Side-chain edits in a minibinder against a carboxymuconolactone decarboxylase-like protein

The target was a carboxymuconolactone decarboxylase-like domain-containing protein from Actinomycetes.

Target sequence: MSPHPPYLDKFHPDLYRGLGDVAKQLRKVFPDVDLPTSLIELVNVRVSQLNRCGTCLSIHVPAARRAGVDEYKLDVLPAWREVTAFTEQENAALELAETLTLLPQGRKNGDAALAACEVFAEEQVAALEWAIILINAYNRISIASHHPLLPPRKR

Starting binder: GKYNEKYLLPSEAQKLFLDAEDKAIESGSKEKAAEIVDELLEKIRPFAFDEESYEEVARLAREAVENGLENFDKEFDKAYDAFIRDRHF

A model of the two together, with the target as the first chain:
Amino acid sequence: MSPHPPYLDKFHPDLYRGLGDVAKQLRKVFPDVDLPTSLIELVNVRVSQLNRCGTCLSIHVPAARRAGVDEYKLDVLPAWREVTAFTEQENAALELAETLTLLPQGRKNGDAALAACEVFAEEQVAALEWAIILINAYNRISIASHHPLLPPRKR
Amino acid sequence: GKYNEKYLLPSEAQKLFLDAEDKAIESGSKEKAAEIVDELLEKIRPFAFDEESYEEVARLAREAVENGLENFDKEFDKAYDAFIRDRHF
């Protein structure tokens, strides 16, 4: 059997815990600024699609369903620009996710953030961008570590 | 080994929860399910993010037992989700 690349989280758990502390604090911000879990999980799924993180999709697609994201929205999410299934706020959050994740092409993220301020408060936009930063970091950790997928829960 | 043995990957955590869920449902007994859940909780405690997080997972898992075996899979998912969420964003 070929060697496995290092597990970033297992080799340096204190670093991973530090990232977890930031994530835990951010999750407390979302209700304080009226951002629902369903929106955050929708963004988590989209960013994980863009980075092609299978492990993160295996965690966040089920989490999005439990948070109330419509199955139809999840099915058409890869084509979100081409459909009318998403609200103005959801479209703005997805645009932030695209531009902040695909940075070489997304150099206009400032334009996306200003547009998001038309449908979100400034503190909501900041929290959304922090969420996008964090899911990108978790995607990278799982990809770099070759984290196993979480198989579907069957019952 | 090379790793901190007190850390669980999300997939390893899922396996522990699914094995316990299967055993609890197959037992057909609320009392036996409670024992299985307590055994799981003892096993995962060293791996919980912090004591507050562990207590929330434990509360949810015990509520699933209290609510009975008819919907155990759905109720137990709440404890599993809480544990996984603490380890991922």

All structures and binding effects described here were computed, and none was measured.

The first variant, R85E, left predicted affinity about the same as the start. In binder helix 4, R85 made a backbone hydrogen bond to target R27. Glutamate kept it and added packing and a salt bridge with that arginine. The charges were complementary, but the pairing brought no evident benefit, and the start remained the running best.

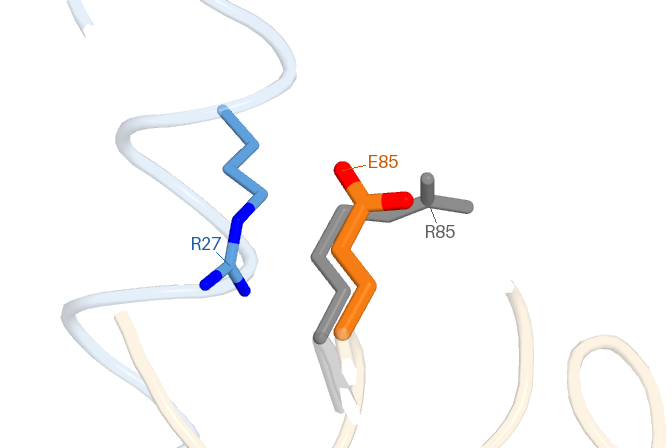
R85E beside target R27, with the old side chain in gray, the new one in orange and the target in blue. In every panel, a dashed line is a polar contact in that particular model; the text follows the consensus of the predictions, so the two can differ.

F89W was also predicted to bind about as well as the start. The binder's terminal F89 sat in a largely hydrophobic pocket that included target L26, F30, I40, L134, I135 and Y138. Tryptophan kept most of these neighbors, traded I40 for R27 and hydrogen-bonded to target N44, while binder H88 lost its hydrogen bond to target H60. Gains and losses may have canceled, and phenylalanine stayed.

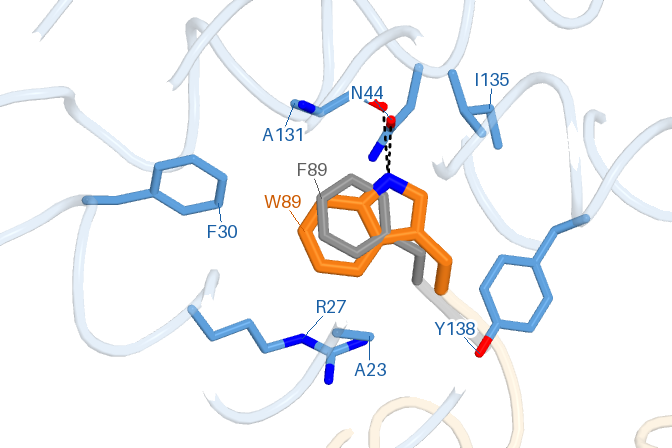
F89W among target A23, R27, F30, N44, A131, I135 and Y138.

With Y3H/F49Y, predicted affinity held level. In the binder's opening loop, histidine touched target Y7, K10 and F11 as tyrosine had. At loop position 49, tyrosine stayed against target R17, G20 and K24 and added hydrogen bonds to G20 and D21. Such bonds may only repay the cost of displacing water. Neither edit was kept.

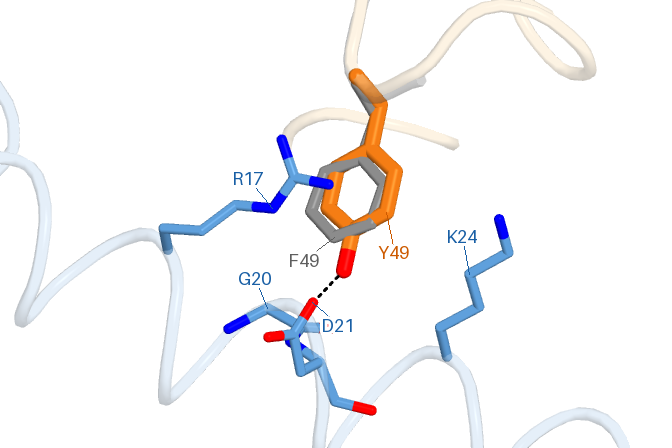
F49Y with target R17, G20, D21 and K24.

S11L made no appreciable difference to predicted binding and was set aside. In binder helix 1, serine touched target P148, whereas the longer leucine reached P151. Salt bridges appeared to target K28 and R27, but the one from binder E12 to target K10 disappeared, suggesting an even exchange.

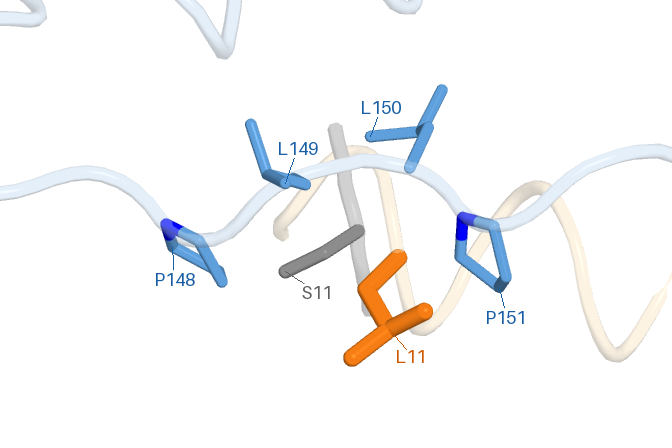
S11L beside target P148, L149, L150 and P151.

R85A likewise left predicted affinity essentially unchanged and was not kept. Alanine preserved the hydrogen bond to target R27, which needed only the binder's backbone. In the starting design, a positive, negative or small neutral side chain thus served about equally here.

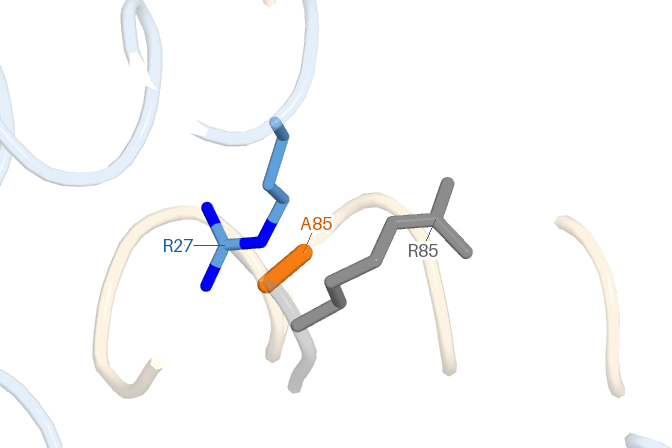
R85A next to target R27.

The pair P10V/F89R was predicted to bind much like the start. In binder helix 1, valine retained proline's contacts with target I59 and L150. Arginine at 89 gave up most of the hydrophobic pocket and lay against target H60 and Y138. Salt bridges formed elsewhere, but the contacts did not clearly explain why leaving the pocket was tolerated. The start was retained.

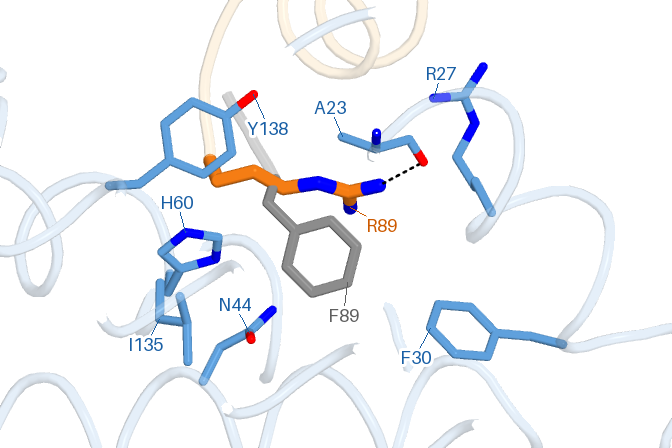
F89R with target A23, R27, F30, N44, H60, I135 and Y138.

S11A increased predicted affinity and gave a new running best. Alanine rested against target L150, where serine had met P148. Elsewhere, binder Y7 gained a hydrogen bond to target Y16, and binder E52 a salt bridge to target K28. Since leucine had brought no gain, a side chain both small and nonpolar seemed to suit this target loop.

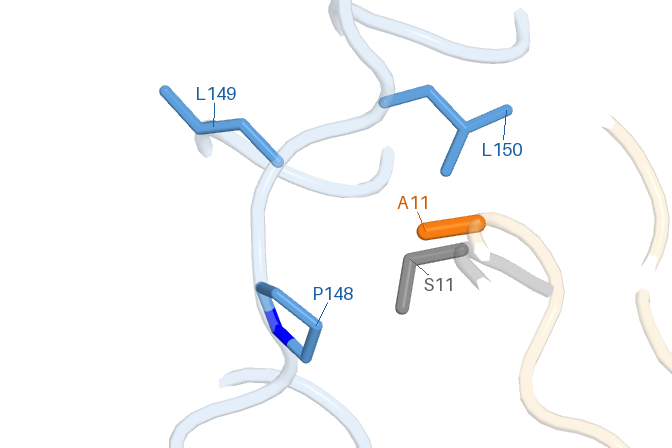
S11A beside target P148, L149 and L150.

Adding F49L/D81N raised predicted affinity again, and both edits were carried forward. Leucine kept the backbone hydrogen bond to target R17 and shifted its packing from D21 to R17, while binder A48 gained its own backbone bond to that arginine. In helix 4, asparagine replaced aspartate's salt bridge to target R66 with a hydrogen bond. This variant alone could not show which edit mattered.

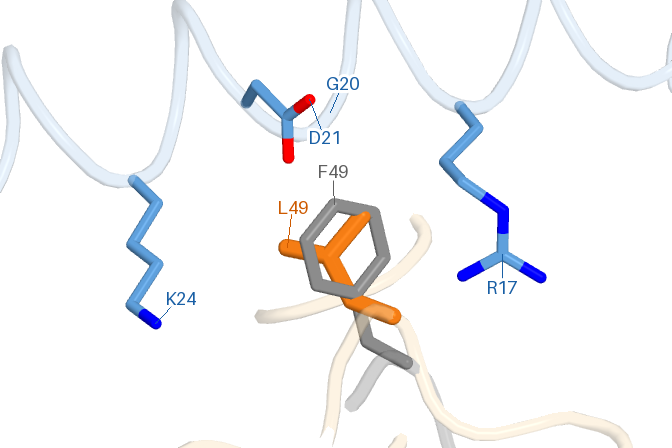
F49L with target R17, G20, D21 and K24.

K2E/L49F was predicted to bind worse than the running best. In the opening loop, binder K2 had shared a backbone hydrogen bond with target H12, whereas glutamate found no lasting partner. Restoring phenylalanine at 49 came with loss of the bond from binder A48 to target R17. Leucine may therefore have seated its loop better, though either edit could have caused the decline.

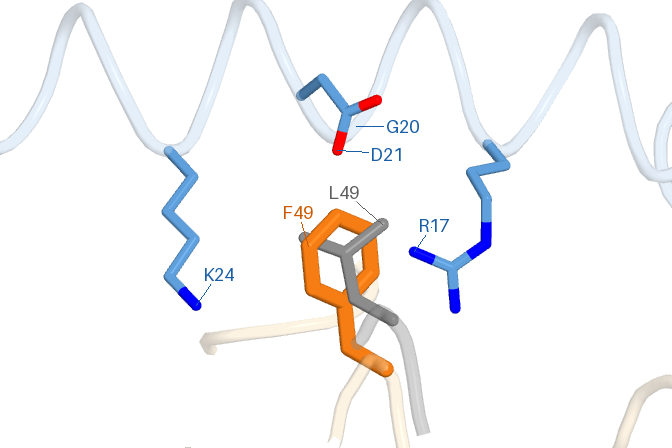
L49F with target R17, G20, D21 and K24.

R85E, now made on the running best, decreased predicted affinity. It removed a close approach of positive charges between binder R85 and target R27, but also their packing, and this time no salt bridge formed. The backbone bond survived, while contacts elsewhere with target I59, P148 and L150 were lost. The same edit had been neutral earlier, so its effect apparently depended on the surrounding design.

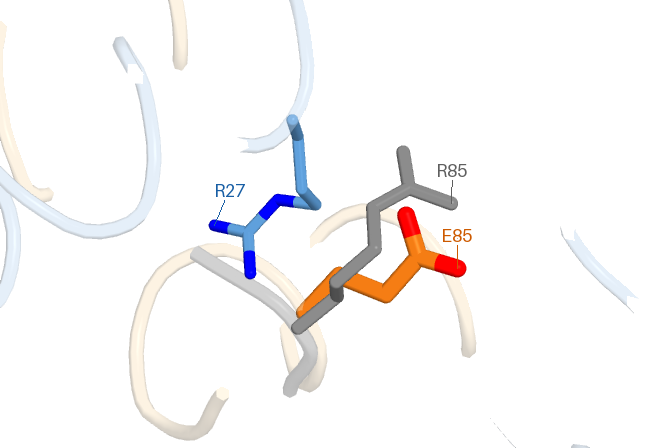
R85E next to target R27.

With A48S/D50E, predicted affinity fell sharply. Glutamate kept aspartate's salt bridge to target K24, but serine lost alanine's backbone hydrogen bond to target R17. Between them, binder L49 lost its own bond to R17 and its contacts with target G20 and K24. The binder loop appeared to have loosened from the target helix, although the two edits were not tested apart.

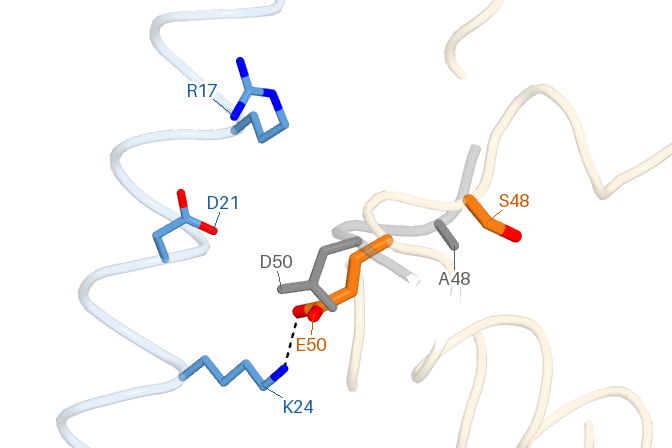
A48S and D50E with target R17, D21 and K24.

Y80L was predicted to bind far better and became the running best. In binder helix 4, both tyrosine and leucine lay against target R153, and no other contact changed, so the contacts did not explain the gain. The smaller leucine might have fitted the arginine's hydrocarbon stem more comfortably, or settled better within the binder itself.

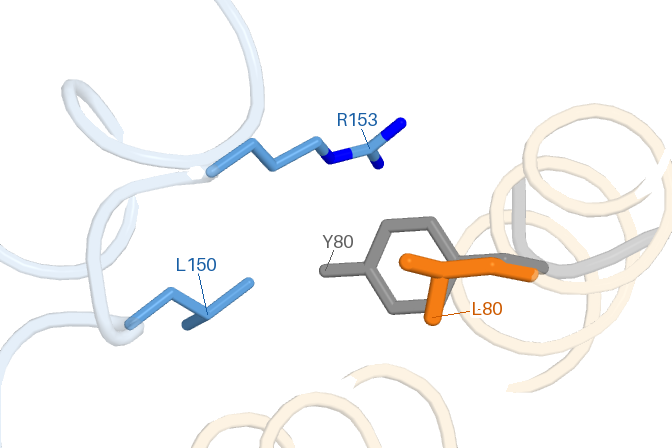
Y80L near target L150 and R153.

L49I/D77L brought a large decrease in predicted affinity. Isoleucine, which branches closer to the backbone than leucine, kept the bond to target R17 and contact with G20 but no longer touched K24. In helix 4, binder D77 had formed a salt bridge with target R153, which leucine only grazed. Lost packing, lost charge pairing or both could have been responsible.

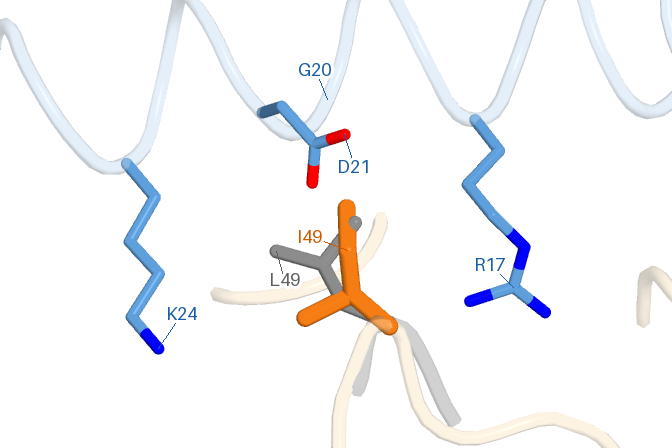
L49I with target R17, G20, D21 and K24.

N81H lowered predicted affinity. From helix 4, asparagine had touched target R66 and hydrogen-bonded to target R153, whereas histidine engaged only R66. Binder contacts with target K10 and P148 also dropped away, although salt bridges formed elsewhere. The compact amide may have fitted between the two arginines better than a ring.

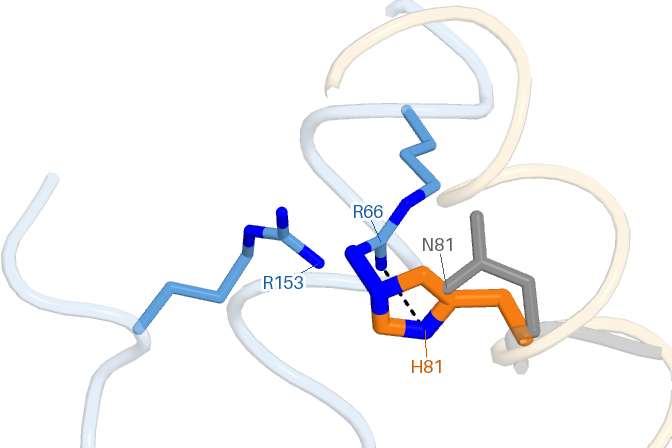
N81H with target R66 and R153.

The L9Y variant was predicted to bind worse. In the opening loop, leucine lay against target Y7, K10 and P148. Tyrosine kept these contacts, reached target H147 and hydrogen-bonded to target D9. However, binder E5 and Y7 lost their backbone bonds to target K10, suggesting that the larger ring disturbed the rest of its loop.

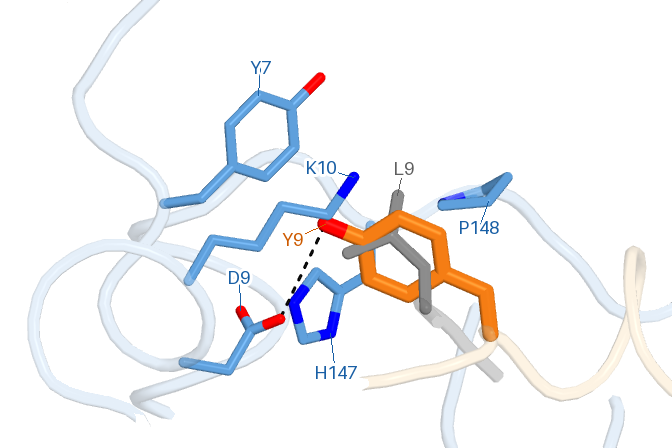
L9Y among target Y7, D9, K10, H147 and P148.

After Q14N, predicted affinity decreased. From binder helix 1, glutamine touched target L150 and hydrogen-bonded to the backbone of target P151. Asparagine, one methylene shorter, kept only the L150 contact, probably because its amide could not reach as far. Binder L18 and L80 also lost contact with target R153.

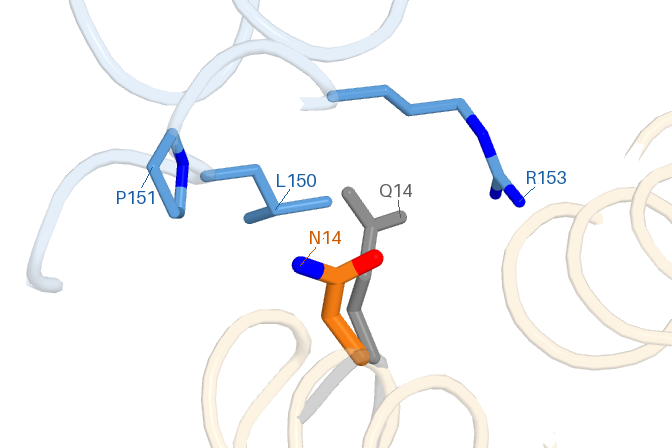
Q14N near target L150, P151 and R153.

R87V left predicted binding about where it was and was not adopted. At the end of binder helix 4, both residues made a backbone hydrogen bond to target Y16, so the side chain probably contributed little.

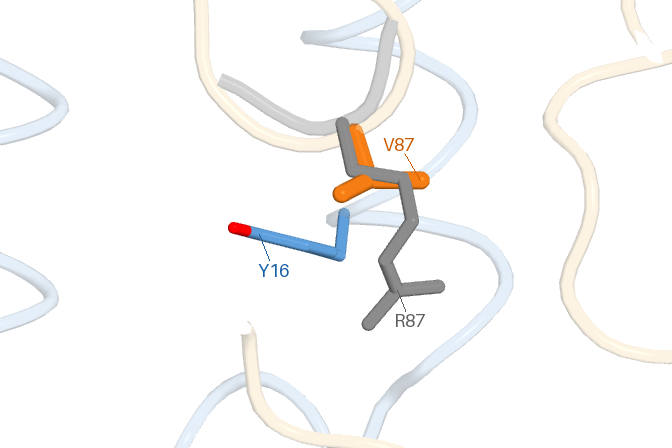
R87V beside target Y16.

The best design overall carried S11A/F49L/Y80L/D81N. It was predicted to bind far better than the start, and its interface was modelled with confidence.

Final binder: GKYNEKYLLPAEAQKLFLDAEDKAIESGSKEKAAEIVDELLEKIRPFALDEESYEEVARLAREAVENGLENFDKEFDKALNAFIRDRHF

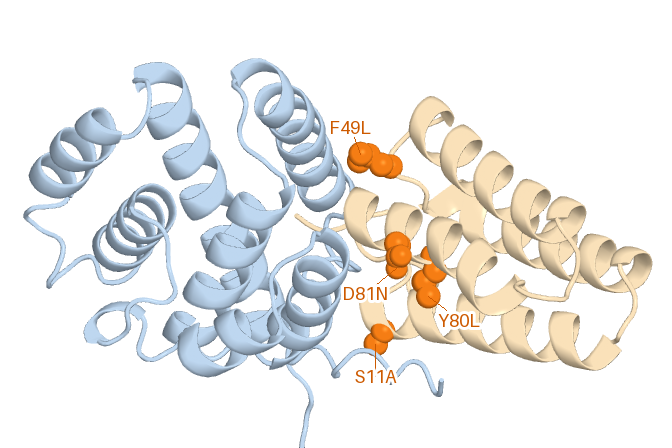
The final complex, with the target in pale blue, the binder in pale orange and side chains that differ from the start as orange spheres.

Along the target loop from P148 to R153, the predictions favored a small nonpolar alanine at binder position 11, the reach of glutamine at 14 and, most strongly, leucine over tyrosine at 80. Near target R66 and R153, they preferred asparagine to histidine at binder position 81. They also supported keeping binder D77 paired with target R153, and the binder loop of A48, L49 and D50 against target R17, G20 and K24, though that evidence came from paired edits.

Binder F89 filled a hydrophobic pocket, yet tolerated replacement in the starting design, and position 87 seemed to need mainly its backbone. In the later designs, the predictions argued against tyrosine at binder position 9, glutamate at 85, a shorter amide at 14, and edits that cost the binder's loops their backbone hydrogen bonds to target K10 or R17. Overall, they favored modestly sized side chains that preserved those bonds, while an added hydrogen bond or salt bridge was no assurance of higher predicted affinity.